Researcher: This site asks a binder to cover a partly greasy helix and the neighbouring strands while accommodating the charges scattered around them. The target is the ribosomal-processing cysteine protease Prp from Lentilactobacillus parabuchneri, and the binder is a nanobody, numbered sequentially rather than by an antibody scheme.

Target: MIQIQVNRTRKTTTIRLWGHSGLASYGHDIVCSAISIMMAQLRDYLSCAEAKDDGSEVSIVAKNLDTGDERLIEAFIGTALQVEAQYPKNVKVVIVHDG

Starting nanobody: QVQLVESGGGLVQAGGSLRLSCAASGNISGDWFVGWYRQTPGSQRELVATIFRLAGSSAGNTNYVDSVKGRFTISGDNAKNTVYLQMSSLKPEDTAVYYCNLRIFLRGSPSEDDYWGQGTQVTVSS

A model of the two together, with the target as the first chain:
């Protein structure tokens, strides 16, 4: 199961991705491929983001979000929730709002 | 606490229309995600349509499964805390119990709230 965790605070959004979908072998998993492209889009298009990949987890930390960044994060979250709704056995999305 | 009440189900002839409502009884002031699902006896619950809205936005981002695209429309009314599923060109295979699922993501809260309604029956006769 692919795990996507989105931690939202007032100034920072952190997106963490780990696990495997279990749909197909590596390279043939359409869910894994879709989520990887969604992560790459955030990494490459957010104005102020730090990304890490330690081999087991990919994380993106976005700070100082402008209006364009907020729209990208909205699209990511909405798309991730739709993928979870279609593939509930393969993807889990957790959204946490820290005060 | 939030309670969800689905309504608007019933018996309709093929080609007809129904509008389902999913009304929330509590405050839903955060970001929210609503999914409509349907289930026939002996089958798993299947997704039908979704709407996602950030707090303060008047419009939601919608998505549909292929079998209902062009026939069903999901929409929200924030003033009434209600999400609708407009169903048109109904077919006998649309016969099911329809459920709404609401996920609320409140700022200032470390937890996500997840709610299901009890369902409303839709029966489409041929």
């Amino acid at each position: 199961m692919i795990q996507i965790q989105v931690n939202r605070t007032r100034k920072t959004t952190t997106i963490r991705l780990w696990g495997h979908s279990g749909l197909a072998s590596y390279g043939h998993d359409i869910v894994c491929s879709a989520i990887s492209i969604m992560m790459a889009q955030l990494r490459d298009y957010l104005s102020c983001a730090e990304a890490k990949d330690d081999g087991s987890e990919v994380s993106i930390v976005a700070k100082n979000l402008d209006t364009g960044d907020e729209r990208l994060i909205e699209a990511f979250i909405g798309t991730a929730l739709q993928v979870e709704a279609q593939y509930p056995k393969n993807v889990k999305v957790v959204i946490v709002h820290d005060g | 606490q939030v309670q969800l009440v689905e309504s608007g189900g019933g018996l309709v002839q093929a080609g007809g229309s129904l509008r389902l409502s999913c009304a929330a009884s509590g405050n839903i002031s955060g970001d929210w995600f609503v999914g409509w699902y349907r289930q026939t006896p002996g089958s798993q619950r299947e997704l039908v349509a979704t709407i996602f809205r950030l707090a303060g936005s008047s419009a939601g981002n919608t998505n549909y499964v292929d079998s209902v695209k062009g026939r069903f429309t999901i929409s929200g009314d924030n003033a009434k805390n209600t999400v609708y599923l407009q169903m048109s060109s109904l077919k006998p295979e649309d016969t099911a119990v329809y459920y709404c699922n609401l996920r609320i993501f409140l700022r200032g809260s470390p937890s996500e709230d997840d709610y299901w309604g009890q369902g409303t029956q839709v029966t489409v006769s041929s």

What holds them together?

Modeller: All structures and outcomes here are computed, not measured. The binder's F33, L47, F52, L54 and N63 lie along the target's helix from E74 to Q86. In CDR3, F105 reaches from the target's helical L81 to I95 on a strand, and R107 rests against H97. The binder's D31 and R103 form salt bridges with the target's R8 and E84.

Researcher: Substitutions always refer to the nanobody, and each trial starts from the working design, the best so far. What does F33->L/R107->Y do?

Modeller: It ranks worse. F33, in CDR1, covers the target's L81 and Q82, and R107 meets H97. The variant cannot be placed reliably, and either substitution could be responsible.

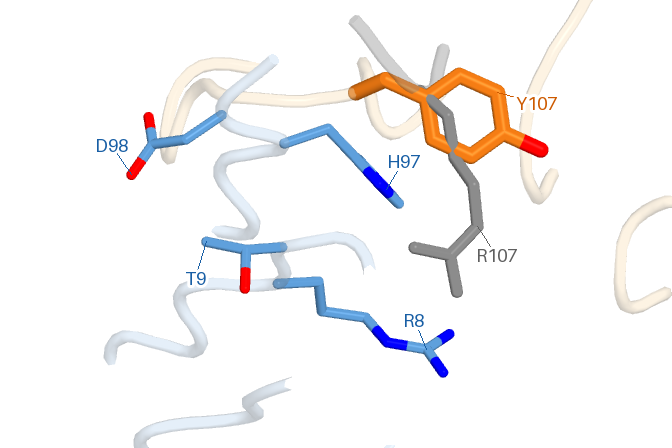
R107->Y overlaid on the earlier pose near the target's R8, H97 and D98, with old side chains gray, new ones orange and target residues blue. Dashes in these pictures mark polar contacts in a single prediction; the text follows the consensus of the predictions, so the two can differ.

Researcher: And R103->F/S109->Y, both in CDR3?

Modeller: Worse too. Phenylalanine cannot keep R103's salt bridge to the target's E84, while S109 has no steady contact to lose. The binding mode becomes uncertain.

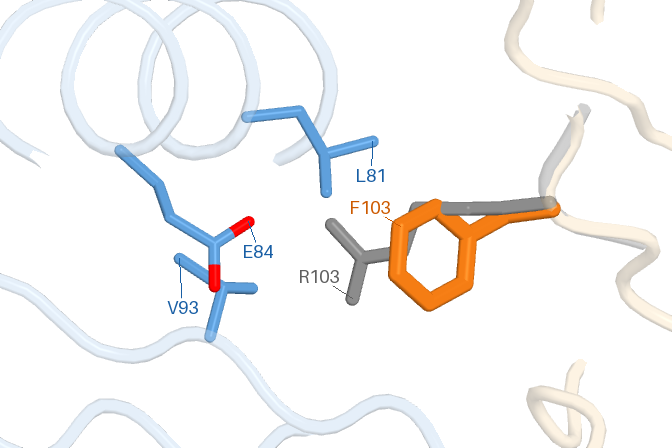
R103->F overlaid on the earlier pose, with the target's L81, E84 and V93.

Researcher: What about F33->W/L54->K?

Modeller: That pair ranks worse, with no dependable pose. Lysine in CDR2 might seem to suit the target's E74, which L54 touches, but it arrives with a bulkier ring beside L81 and Q82, so their effects cannot be separated.

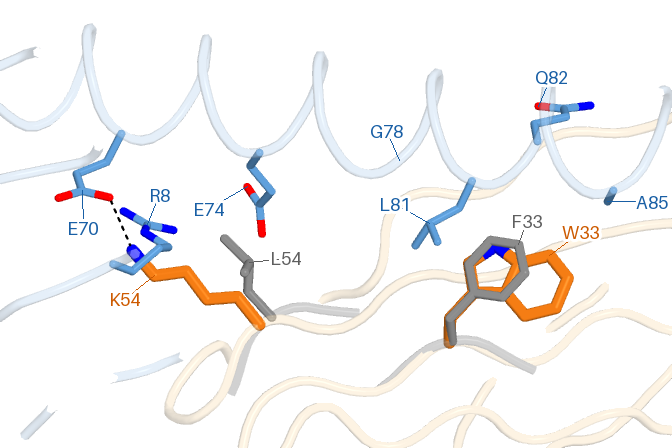
F33->W/L54->K among the target's R8, E74, L81 and Q82.

Researcher: How does R103->Y fare alone?

Modeller: It ranks worse, and the pose is again uncertain. Both aromatic replacements remove the charge that pairs with the target's E84, suggesting that this salt bridge matters despite the like charge of the target's K92 nearby.

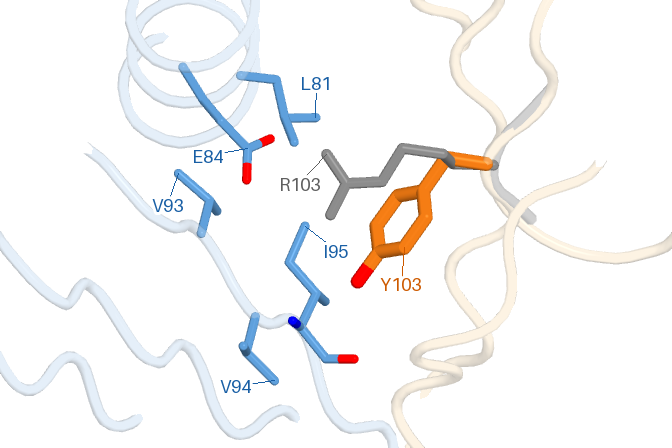
R103->Y overlaid on the earlier pose, with the target's L81, E84 and V93.

Researcher: Then T50->N/E112->D?

Modeller: The result ranks worse. T50 in CDR2 only grazes the target's Q82 and A85, and E112 in CDR3 brushes V93. Such faint contacts do not explain why the variant lacks a settled pose.

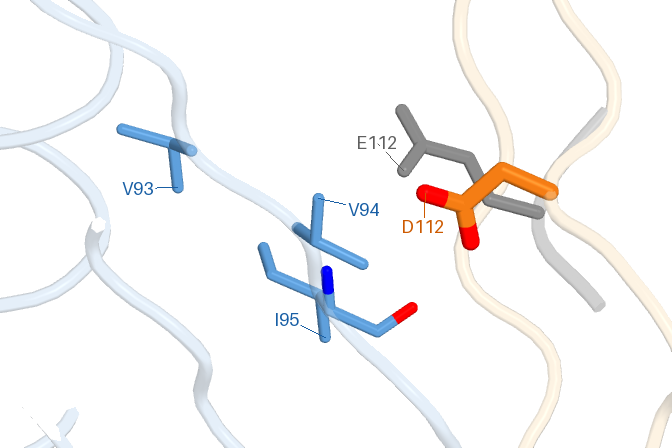
E112->D overlaid on the earlier pose, beside the target's V93, V94 and I95.

Researcher: What happens with R107->Q/G108->N in CDR3?

Modeller: This ranks better and becomes the working design. Q107 touches the target's H97 more lightly than arginine does, and skims G99. Where glycine only brushes H97, N108 makes a backbone-to-backbone hydrogen bond with it and also bonds to G99's backbone. Securing the strand's end plausibly helps, though neither substitution is tested alone.

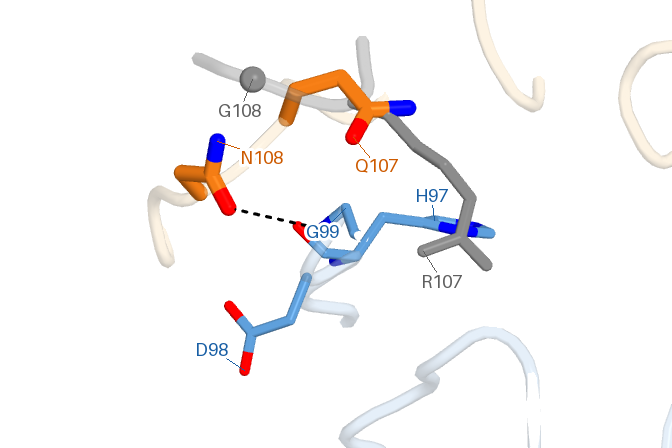
R107->Q/G108->N by the target's H97, D98 and G99, with the old binder overlaid on the new pose.

Researcher: And F105->L?

Modeller: It ranks worse, leaving no trustworthy pose. The phenyl ring spans the target's L81 and I95, and leucine, though also hydrophobic, may be too small to link helix and strand.

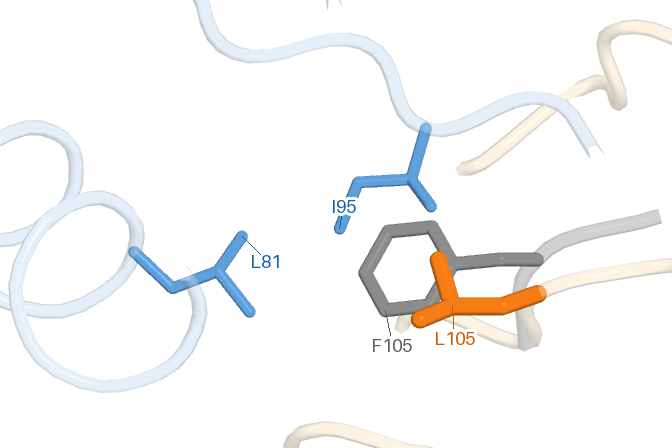
F105->L with the target's L81 and I95.

Researcher: What does L54->T change?

Modeller: The ranking is about level, so leucine stays. Threonine keeps the contact with the target's E74 but loses one with R8, while the binder's R103 gains a hydrogen bond to V93's backbone. A smaller, more polar residue seems tolerable here.

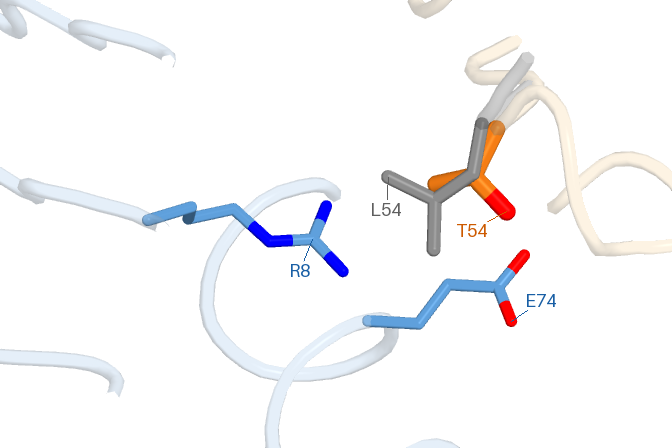
L54->T beside the target's R8 and E74.

Researcher: How about F33->L/Q107->R?

Modeller: It ranks about the same and is not kept. L33 holds the target's L81 but loses Q82, arginine skims H97 and G99 as glutamine does, and the binder's E112 gains a salt bridge to K92. Since arginine is tolerated here, N108 may be the larger part of the earlier gain, though L33 clouds the comparison.

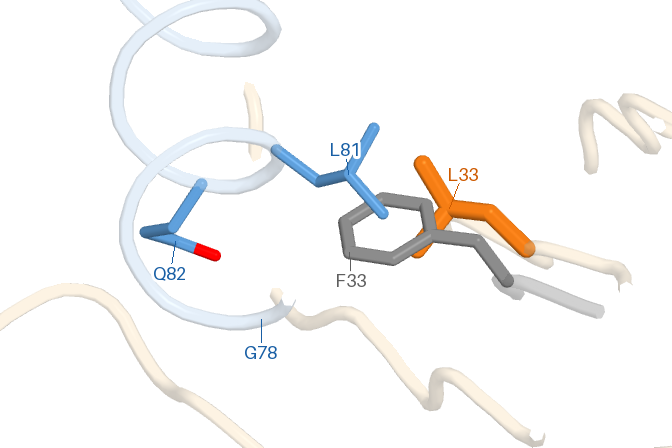
F33->L with the target's G78, L81 and Q82.

Researcher: And A55->I in CDR2?

Modeller: That ranks better and is carried forward. Neither residue touches the target steadily, so contacts offer no explanation. The branched side chain might influence the loop's shape.

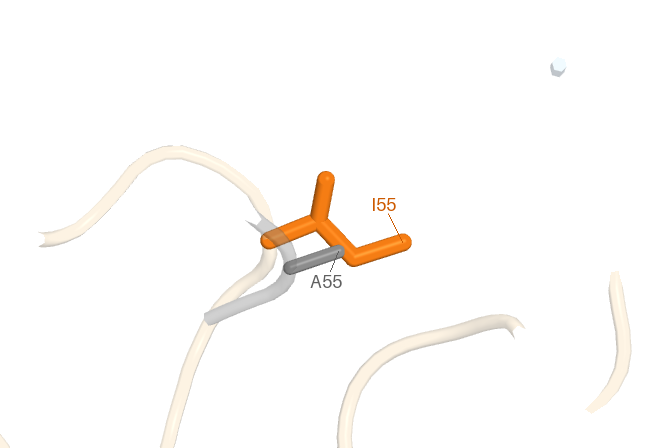
A55->I, with no target residue close enough to be drawn.

Researcher: What of S109->T?

Modeller: The ranking hardly moves, and serine stays. Both residues just brush the target's I95 and V96, so the extra methyl apparently finds little to do.

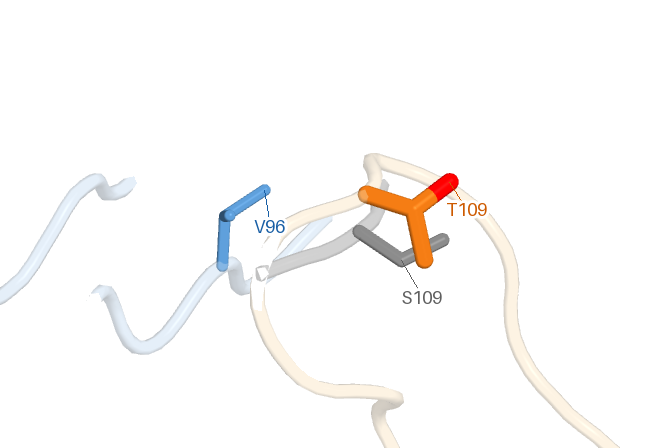
S109->T near the target's V96.

Researcher: What does F52->L do in CDR2?

Modeller: It ranks better and joins the working design. Phenylalanine covers the target's I77, G78 and L81, whereas leucine keeps only I77. However, the binder's L54 now reaches I77 too, and I55 touches H97 and makes a backbone hydrogen bond to R8. The smaller side chain may let the loop settle closer.

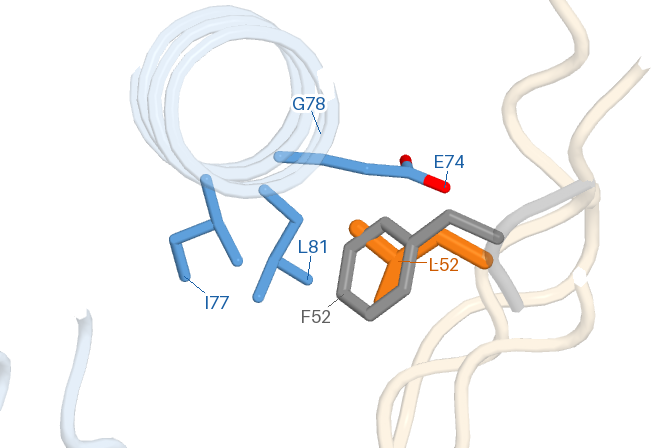
F52->L with the target's E74, I77, G78 and L81.

Researcher: And F105->W?

Modeller: Tryptophan ranks worse. It still spans the target's L81 and I95, and the binder even gains contacts, R103 with V93's backbone and Q107 with H97. These do not explain the drop, but with leucine also ranking worse, phenylalanine looks like the best-fitting size.

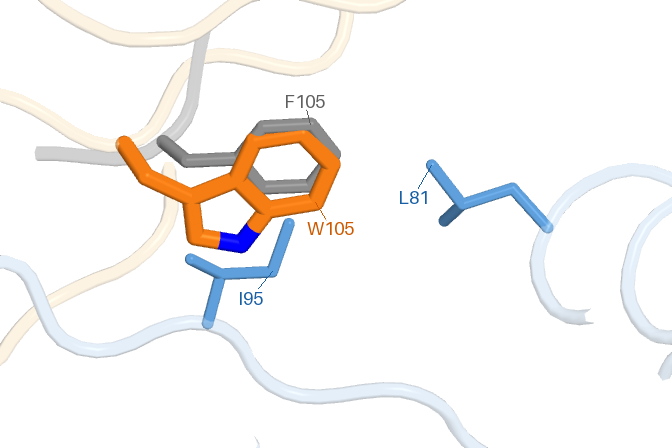
F105->W with the target's L81 and I95.

Researcher: How does D114->N fare?

Modeller: It ranks about even and is set aside. Neither residue at this CDR3 position has a steady target contact, so the charge seems to matter little.

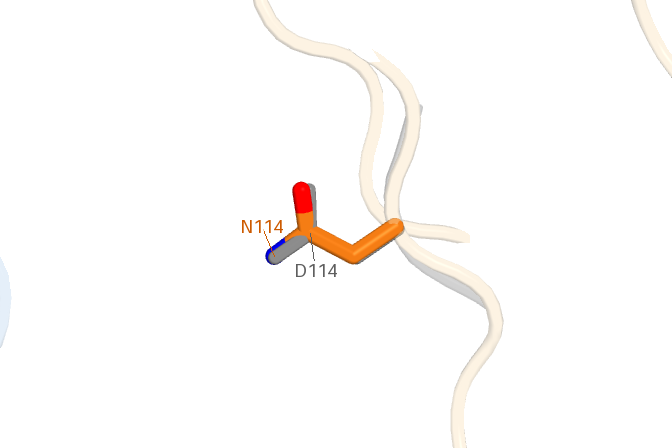
D114->N, with no target residue close enough to be drawn.

Researcher: What about S29->D/D31->E in CDR1?

Modeller: That ranks far worse. Position 29 stays clear of the target, while E31 keeps the salt bridge to R8 and adds contact with R8 and H97. The binder's I55 loses H97, and R103 gains a bond to V93's backbone. These shifts hardly account for so large a fall; the added negative charge might disturb the loop.

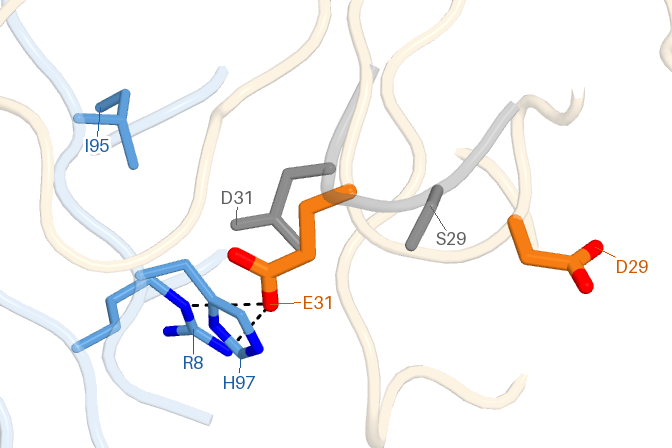
S29->D/D31->E with the target's R8, I95 and H97.

Researcher: And L52->V/N108->K?

Modeller: The pair ranks worse. Valine touches the target's L81 instead of I77, and lysine keeps the backbone pairing with H97 but loses the bond to G99. The binder's I55 also loses its bond to R8, though F33 gains contact with A85. Either substitution could be the cause.

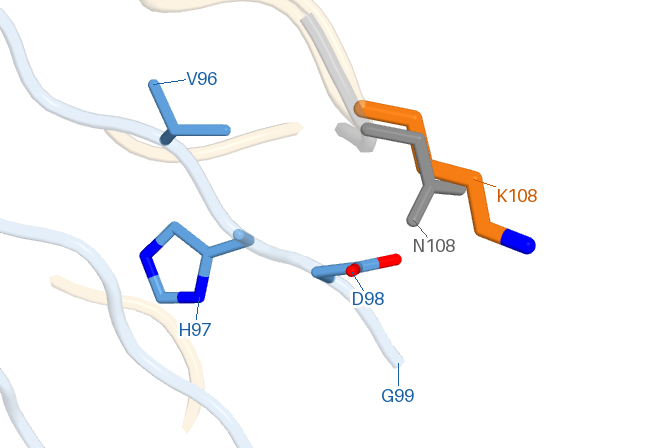
N108->K by the target's H97, D98 and G99.

Researcher: What comes of D31->E/F33->L?

Modeller: It ranks better, and both enter the working design. The longer E31 keeps the salt bridge to the target's R8 and reaches H97, while L33 covers L81 as phenylalanine does. The binder's I55 moves from H97 to G99, N61 bonds to E74's backbone, and F105 makes a backbone bond to H97, although N63 and N108 lose their bonds to Q82 and G99. Neither substitution is isolated, but E31 is evidently acceptable here, which casts suspicion on D29 in the earlier pair.

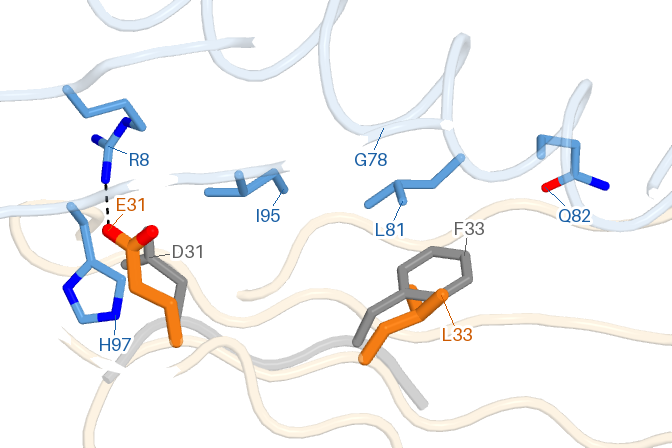
D31->E/F33->L among the target's R8, L81, Q82 and H97.

Researcher: And L52->Q/S109->N?

Modeller: It ranks far worse, with no reliable placement. L52 by now lies against the target's I77 and L81, while S109 only grazes I95 and V96. A polar amide probably suits that greasy patch poorly, though N109 may contribute.

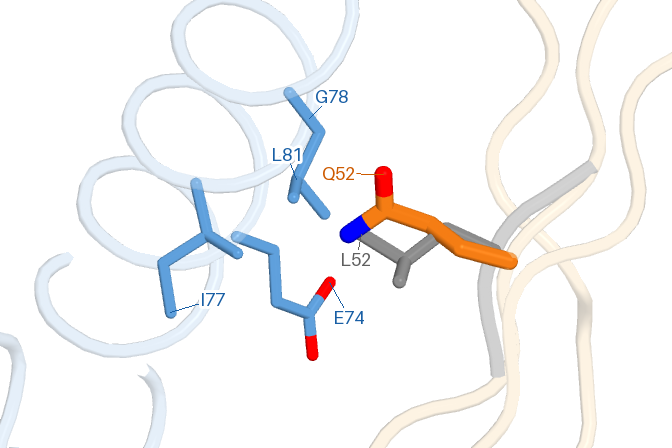
L52->Q overlaid on the earlier pose, with the target's E74, I77, G78 and L81.

Researcher: Which design is best overall?

Modeller: The one carrying D31->E/F33->L/F52->L/A55->I/R107->Q/G108->N. It ranks far better than the start, and its interface is predicted with confidence.

Final nanobody: QVQLVESGGGLVQAGGSLRLSCAASGNISGEWLVGWYRQTPGSQRELVATILRLIGSSAGNTNYVDSVKGRFTISGDNAKNTVYLQMSSLKPEDTAVYYCNLRIFLQNSPSEDDYWGQGTQVTVSS

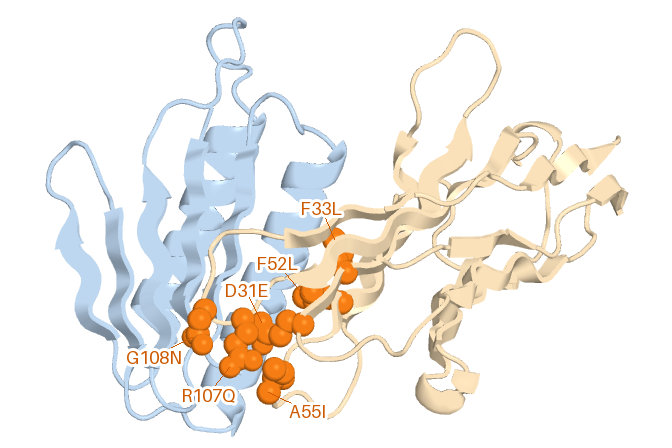
The final complex, with the target pale blue, the binder pale orange and side chains that differ from the start as orange spheres.

Researcher: So what does this target want from a binder?

Modeller: The predictions favor closely sized hydrophobic side chains over the target's I77, L81 and I95: leucine at binder position 52, phenylalanine at 105, and leucine or phenylalanine at 33. Around them, they favor complementary charges, with an acid at 31 facing the target's R8 and arginine at 103 facing E84; the binder's E112 also pairs with K92. At the strand's end, the favored design hydrogen-bonds to the target's backbone, with N108 meeting H97 and Q107 meeting D98. Isoleucine is preferred to alanine at 55, while 54 tolerates threonine.

The predictions argue against aromatics at 103 and against either leucine or tryptophan at 105. Less certainly, since these come in pairs, they disfavor an acid at 29, valine or glutamine at 52, and lysine at 108. Extra contacts alone do not ensure a better ranking.